# A nanobody against 7,8-dihydroneopterin aldolase

The site on this Chloroflexota 7,8-dihydroneopterin aldolase is a mostly helical surface where nonpolar side chains lie among charged and polar ones. A binder must cover the oily parts without stripping water from polar groups that it cannot pair. All structures and outcomes here come from computational predictions assessed at the interface, not from measurement.

Target: MNHSSDRIILNEMNFFAYHGVYPDEKKNGQNFIVDLELYTDLSTAGKSDNLKHTIDYSNVYEIIKQIMETSSKNLLESLCEEISKTLLESFKISSVRIKIKKPDIKLSGDEIGYAAIEIFRTKI

Starting nanobody: DVQLVESGGGLVQPGGSLRLSCAASESVEDMILVAWYRQGPGEQRELVAVIFGGGRINYADSVKGRFTISRDNAKNMVYLLMSNLRPEDTAVYYCNRSSSGPWGQGTQVTVSS

In silico complex, binder last:
């Protein structure tokens, strides 16, 4: 059976970190919000009610937290690539969608709602 | 119940080296991650280095180039080789699979002349 749209969702994960290209970002830090979708077949776990048949999303959260809070990156693109690659290597998932927002960003001195990068990666 | 036990701390001079050990009661190869943290006097615990199950490694900027995390699957050990130690590296060092605990006893590293 093909359940290709089944996914695990972790949204609105907030991290304070020092990523960015600008000196004030590296010195002062800011909030980052991460949204994540892990594409995997959920039917077996849904029938068995067994945690071993699914992905423990506390482990997913911990991986993201360690990457977001370990070392600074210049670009959100680099964070997205590292998180997606680590998740694909760590779990039996077919693909991952990840979005990272800077909700407190200012452009030319003006505050906007957010800037974000979103990528989709497949285990091929 | 997985237990992680730290060892290998001690007193060392600035510029010296130490290797910390993290002994696991279960296979480290199957762990999603193992990380080293440290807590200096009056400071919050901070992440130092992490090794993920797939072998990817990240370091805190403050230790990059000086510390090396490694894993020995046959011995169920994770190591932190600390080189070119500075007084600022003085702390209790902990290994854990989670940033939120529970925490072991840790191992004290003191860098002093």
């Amino acid at each position: 059976m093909n359940h290709s749209s089944d996914r695990i969702i972790l949204n609105e994960m907030n991290f304070f970190a020092y990523h960015g290209v600008y000196p004030d970002e590296k010195k002062n830090g800011q909030n980052f919000i991460v949204d994540l979708e892990l594409y995997t077949d959920l039917s077996t776990a849904g029938k068995s009610d067994n945690l071993k048949h699914t992905i423990d999303y506390s482990n997913v959260y911990e991986i993201i937290k360690q990457i977001m809070e370990t070392s600074s990156k210049n670009l959100l693109e680099s964070l997205c690539e590292e998180i997606s690659k680590t998740l694909l290597e760590s779990f039996k998932i077919s693909s991952v969608r990840i979005k990272i927002k800077k909700p407190d960003i200012k452009l030319s001195g003006d505050e906007i709602g957010y800037a974000a990068i979103e990528i989709f990666r497949t285990k091929i | 119940d997985v237990q992680l036990v730290e060892s290998g701390g001690g007193l060392v001079q600035p510029g010296g080296s130490l290797r910390l050990s993290c002994a696991a009661s279960e296979s480290v190869e199957d762990m999603i991650l193992v990380a080293w943290y440290r807590q200096g006097p009056g400071e919050q615990r901070e992440l130092v280095a992490v090794i993920f199950g797939g072998g990817r490694i990240n370091y805190a900027d403050s230790v990059k180039g000086r510390f090396t995390i490694s894993r020995d699957n046959a011995k169920n050990m994770v190591y932190l080789l600390m080189s070119n130690l500075r007084p600022e590296d003085t702390a209790v060092y902990y290994c854990n699979r989670s940033s939120s605990g529970p925490w072991g006893q840790g191992t004290q590293v003191t860098v002093s002349s």

Numbering runs sequentially along each chain, not by an antibody scheme. The binder initially covers the target's Ile63 with CDR1 and CDR2, reaches its Glu62 with CDR3, and lays framework residues along its Gln66 to Ser72. Each variant is built on, and compared with, the best design so far.

1. Once S98G+S99Y is adopted, the binder is predicted to bind more loosely. In CDR3, Ser99 hydrogen-bonds to the target's Glu62 and rests against Lys65, whereas Tyr99 only grazes the surface. Position 98 stays peripheral. The lost bonds may matter, but the swaps are not separated, and both are dropped.

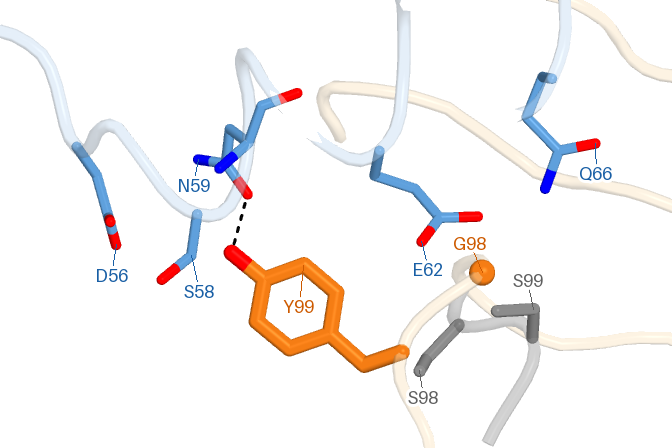
S98G+S99Y near target Asn59, Glu62 and Gln66, with the old binder laid onto the new pose; old side chains are gray, new ones orange and target residues blue. In every panel, a dashed line is a polar contact in that particular model; a bond that most other predictions lack is treated as absent in the text.

2. With I32K+R56D+N58L installed, the binder is expected to prove far inferior. No reliable pose emerges. CDR1's Ile32 had covered the target's Asn59, Ile63 and Phe91, an awkward place for a charge, while CDR2's Arg56 and Asn58 had hydrogen-bonded to target Thr86 and Glu82. Blame cannot be apportioned, and the starting design stays.

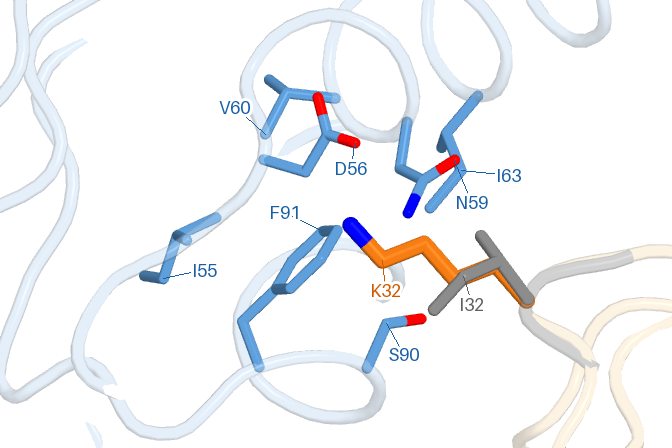
I32K near target Asn59, Ile63 and Phe91, with the variant laid onto the earlier design's pose.

3. For predicted binding, S99D is detrimental. Asp99 gains a salt bridge to the target's Lys65 but gives up the serine's bonds to Glu62 and approaches the like-charged Glu69. The binder's Leu33 and Leu47 also lose some packing. Acidic neighbors probably offset the new ion pair, and Ser99 stays.

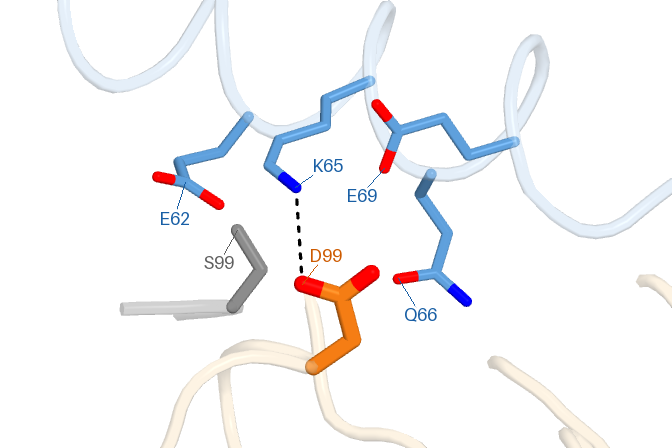
S99D among target Glu62, Lys65 and Glu69.

4. F52P+Y59F+S98L seems, in prediction, to hurt binding severely. The variant cannot be placed with confidence. Binder positions 59 and 98 were marginal, but CDR2's Phe52 had spanned the target's Ile63, Gln66, Ile67 and Thr86. Proline lacks that reach and constrains the backbone, making it the likeliest cause. None is kept.

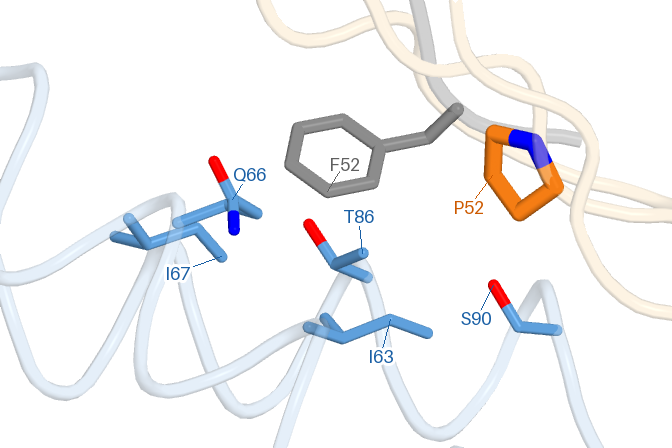
F52P beside target Ile63, Gln66, Ile67 and Thr86.

5. Once F52Y+S98N is adopted, modelled binding is tighter. Tyr52 keeps the ring against the target's Ile63, Gln66 and Thr86, though it leaves Ile67, and its hydroxyl may suit these partly polar surroundings. Asn98 only brushes target Glu62, and binder Ser99 loses its bonds there. The contacts do not explain the gain. Both swaps are carried forward.

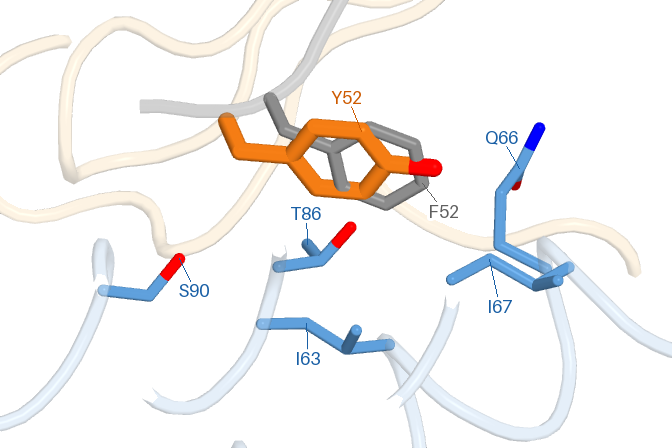
F52Y beside target Ile63, Gln66 and Thr86.

6. With M31F+Y52F+G54A installed, the predicted binder is inferior. Phe52 recovers the target's Ile67, Ala54 meets Glu89, and the binder's framework adds contacts, while position 31 still has no steady partner. More contact is evidently not enough. The result fits a preference for tyrosine at 52 without isolating it, and the swaps are discarded.

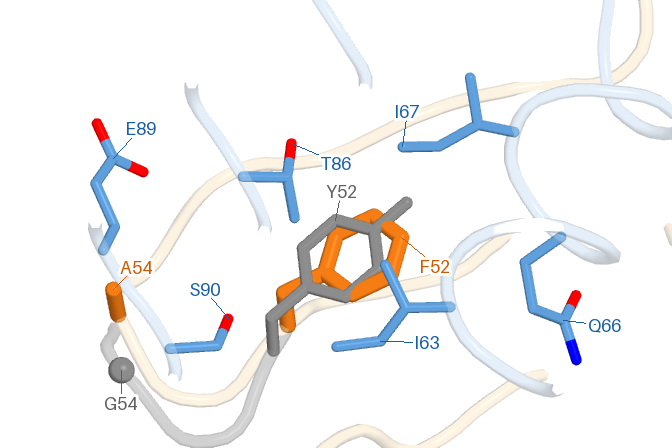
Y52F+G54A near target Ile63, Ile67, Thr86 and Glu89.

7. For computed binding, N98W is detrimental. Where asparagine skimmed the target's Glu62, tryptophan lies against both it and Ser58. Binder Ser99 regains its hydrogen bonds, but binder Leu33 slips off target Gln66. A large ring may be poorly repaid on so polar a surface. Asn98 remains.

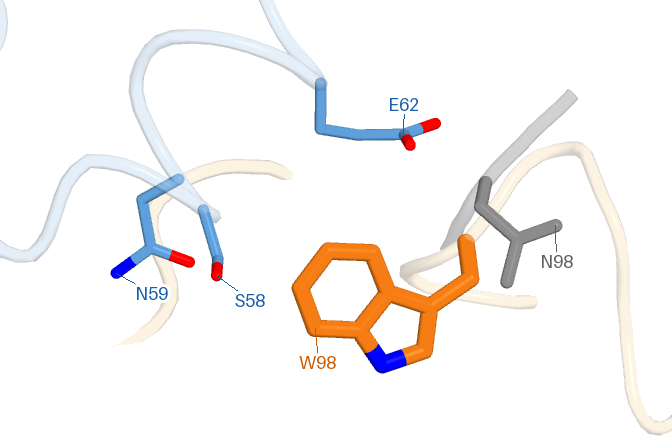
N98W next to target Ser58 and Glu62.

8. R97H+S100W appears to hurt predicted binding badly. The model finds no dependable pose. These CDR3 positions had only fringe contact with the target's Glu62 and Lys65, so lost contacts explain little; altered loop shape is one possibility. Neither swap is retained.

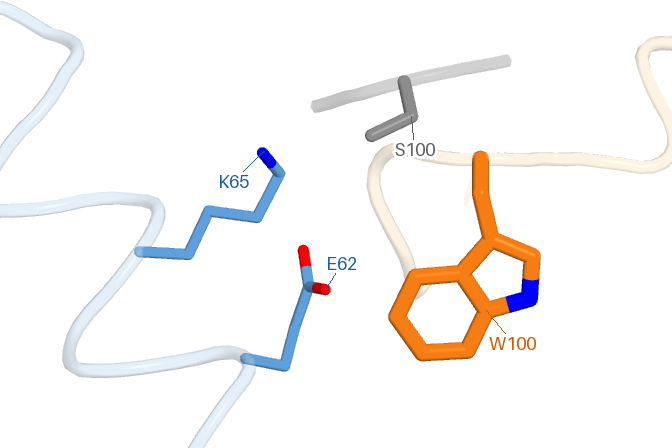
S100W near target Glu62 and Lys65.

9. Once R56D is adopted, the binder is expected to bind much more loosely. Arg56 lies against the target's Thr86, hydrogen-bonds to it and forms a salt bridge with Glu89. Asp56 keeps a hydrogen bond and pairs with target Lys85 instead, but loses the packing and brings negative charge near Glu89. This lone swap suggests that arginine's length and charge suit the spot, and Arg56 stays.

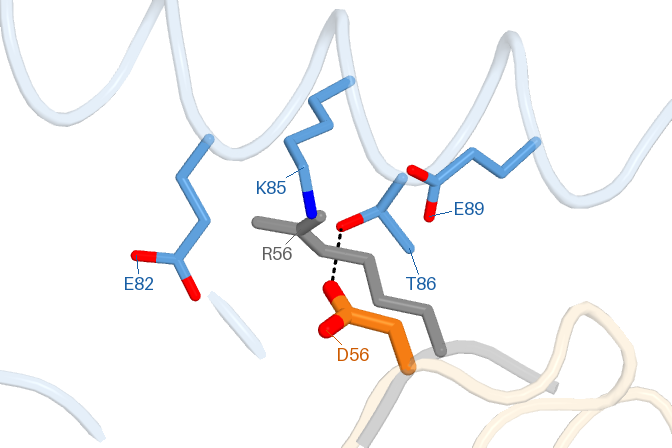
R56D among target Lys85, Thr86 and Glu89.

10. With I32W+Y52H+R56N installed, the model gives a far inferior binder. No trustworthy pose results. The variant adds bulk over the target's Ile63 and Phe91, shrinks the central ring and removes the charge facing target Glu89. Any of these could be responsible, and all are dropped.

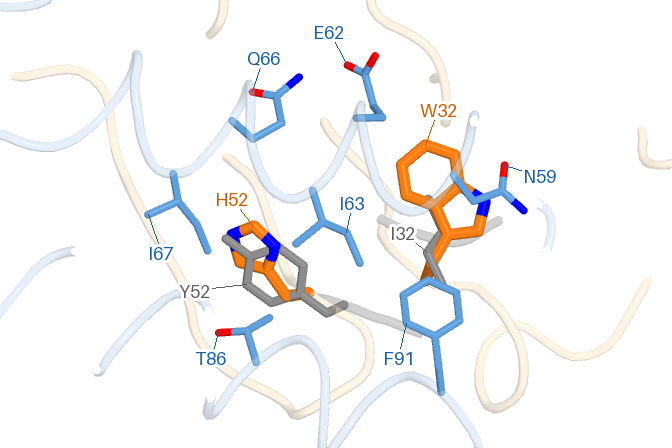
I32W+Y52H near target Ile63, Gln66, Thr86 and Phe91.

11. For predicted binding, N58L is beneficial. The binder trades a hydrogen bond to the target's Glu82 for leucine's packing against Gln66, Ile67 and Thr70. Its framework also gains contacts, while CDR1 loses some. Burying nonpolar surface plausibly pays more than an exposed hydrogen bond that competes with water. Leu58, earlier part of an unfavorable combination, is carried forward.

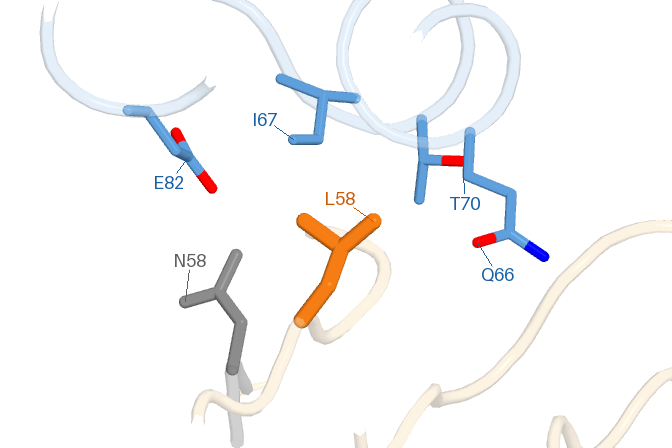
N58L among target Gln66, Ile67, Thr70 and Glu82.

12. I32L+G53R+Y59T seems to help binding in the model. Leu32 restores contact with the target's Ile63 while keeping Asn59 and Phe91. Arg53 hydrogen-bonds to the backbone of target Ser90, which glycine hardly reached. Thr59 stays peripheral, but the nearby framework residues Asp61 and Lys64 gain hydrogen bonds to target Ser71. Credit cannot be divided, and all three swaps are kept.

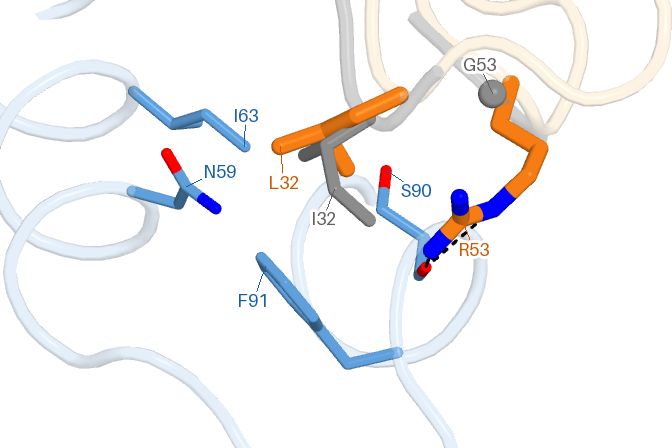
I32L+G53R near target Asn59, Ile63, Ser90 and Phe91.

13. Once L32F+L33G+R56L is adopted, computed binding is much looser. Phe32 loses the target's Ile63, and Gly33 gives up leucine's light contact. Leu56 still lies along target Lys85, Thr86 and Glu89 but cannot hydrogen-bond to Thr86. The framework's hydrogen bonds to target Ser71 also go. Packing alone may be insufficient at 56, although the other swaps cloud that inference. None is kept.

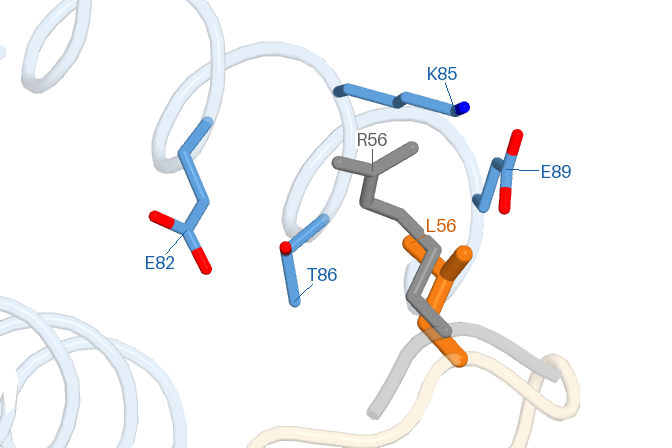
R56L beside target Lys85, Thr86 and Glu89.

14. With Y52H+R53K+I57V installed, the binder is predicted to prove far inferior. Tyr52 hydrogen-bonds to the target's Gln66 in the best design so far; the shorter histidine keeps the packing but not that bond. Lys53 loses target Ser90, Val57 stays marginal, and the bonds to target Ser71 lapse. Similar side chains apparently cannot reproduce the polar geometry, and the variant is set aside.

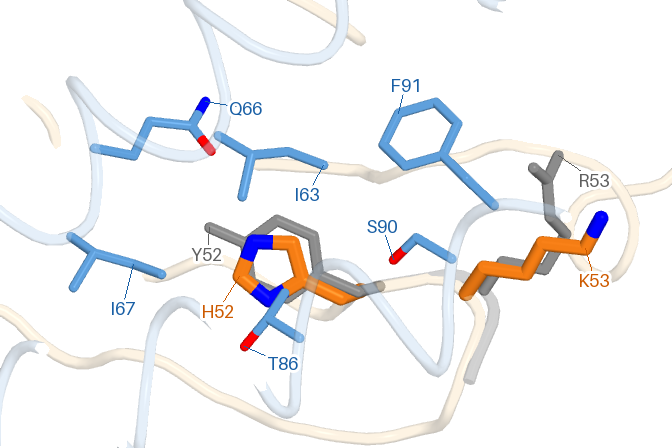
Y52H+R53K near target Ile63, Gln66, Thr86 and Ser90.

15. For modelled binding, L32I+Y52W+R53T is strongly detrimental. Trp52 keeps a hydrogen bond to the target's Gln66 and extends to Ile67. However, Ile32 loses target Ile63, Thr53 touches target Ser90 without bonding to its backbone, and the bonds to target Ser71 disappear. The larger ring may shift its neighbors, but no swap is isolated. All are dropped.

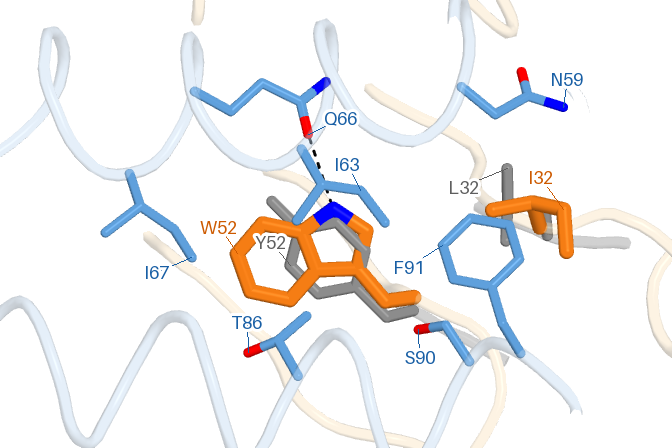
L32I+Y52W near target Ile63, Gln66, Ile67 and Phe91.

16. L58I seems to hurt predicted binding. Isoleucine meets the same target residues as leucine, Gln66, Ile67 and Thr70, so the contacts offer no explanation. Branching closer to the backbone may fit less comfortably. Leu58 stays.

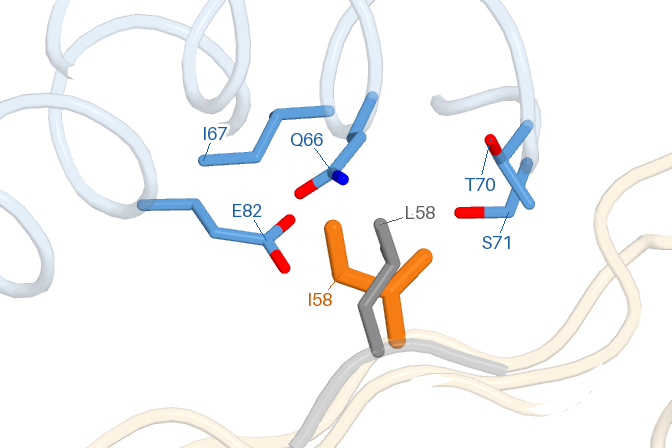
L58I against target Gln66, Ile67 and Thr70.

17. Once L32I+V50T+N98D is adopted, the binder is expected to bind about as before. Ile32 keeps leucine's partners, CDR2's Thr50 hydrogen-bonds to the target's Gln66, which valine only grazed, and Asp98 moves against target Glu62. The framework loses its hold on target Ser71. Gains and losses may cancel, and the swaps are not carried forward.

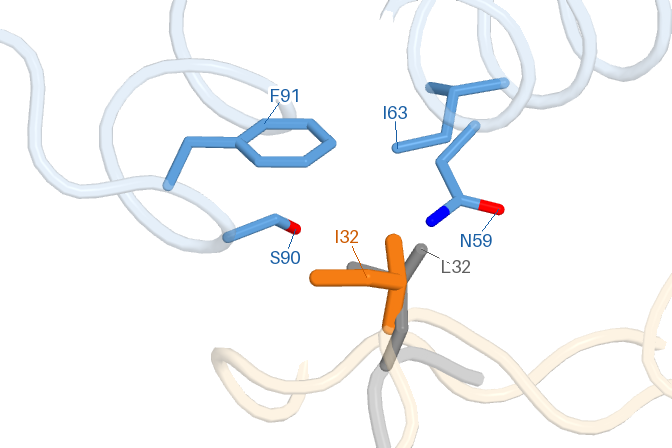
L32I beside target Asn59, Ile63 and Phe91.

The best design overall is variant 12, which carries I32L+F52Y+G53R+N58L+Y59T+S98N. It has a confidently modelled interface and is predicted to bind far better than the starting nanobody.

Final nanobody: DVQLVESGGGLVQPGGSLRLSCAASESVEDMLLVAWYRQGPGEQRELVAVIYRGGRILTADSVKGRFTISRDNAKNMVYLLMSNLRPEDTAVYYCNRNSSGPWGQGTQVTVSS

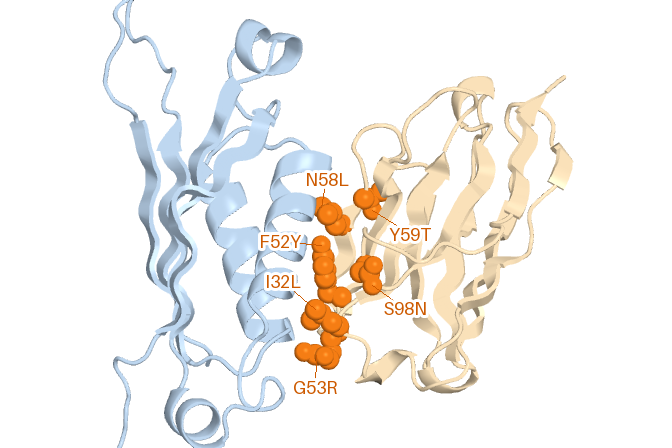
The final complex, with the target pale blue, the binder pale orange and side chains that differ from the start as orange spheres.

For this target, the predictions favor well-fitted nonpolar contacts bordered by hydrogen bonds. Binder position 32 suits a medium aliphatic side chain over the target's Ile63 and Phe91. Position 52 suits tyrosine, which covers target Ile63 and Thr86 and can bond to Gln66, although its evidence comes from combined swaps. Position 58 prefers leucine to asparagine or isoleucine against target Ile67 and Thr70.

Around that core, the predictions favor Arg56 along the target's Thr86 and Glu89 and, less certainly, Arg53 at the backbone of target Ser90. They also favor a small, neutral Ser99 near target Glu62, and an arrangement that lets framework Asp61 and Lys64 reach target Ser71. They disfavor aspartate at binder positions 56 and 99, where a salt bridge comes with an acidic neighbor, and bulky rings along the polar CDR3 edge.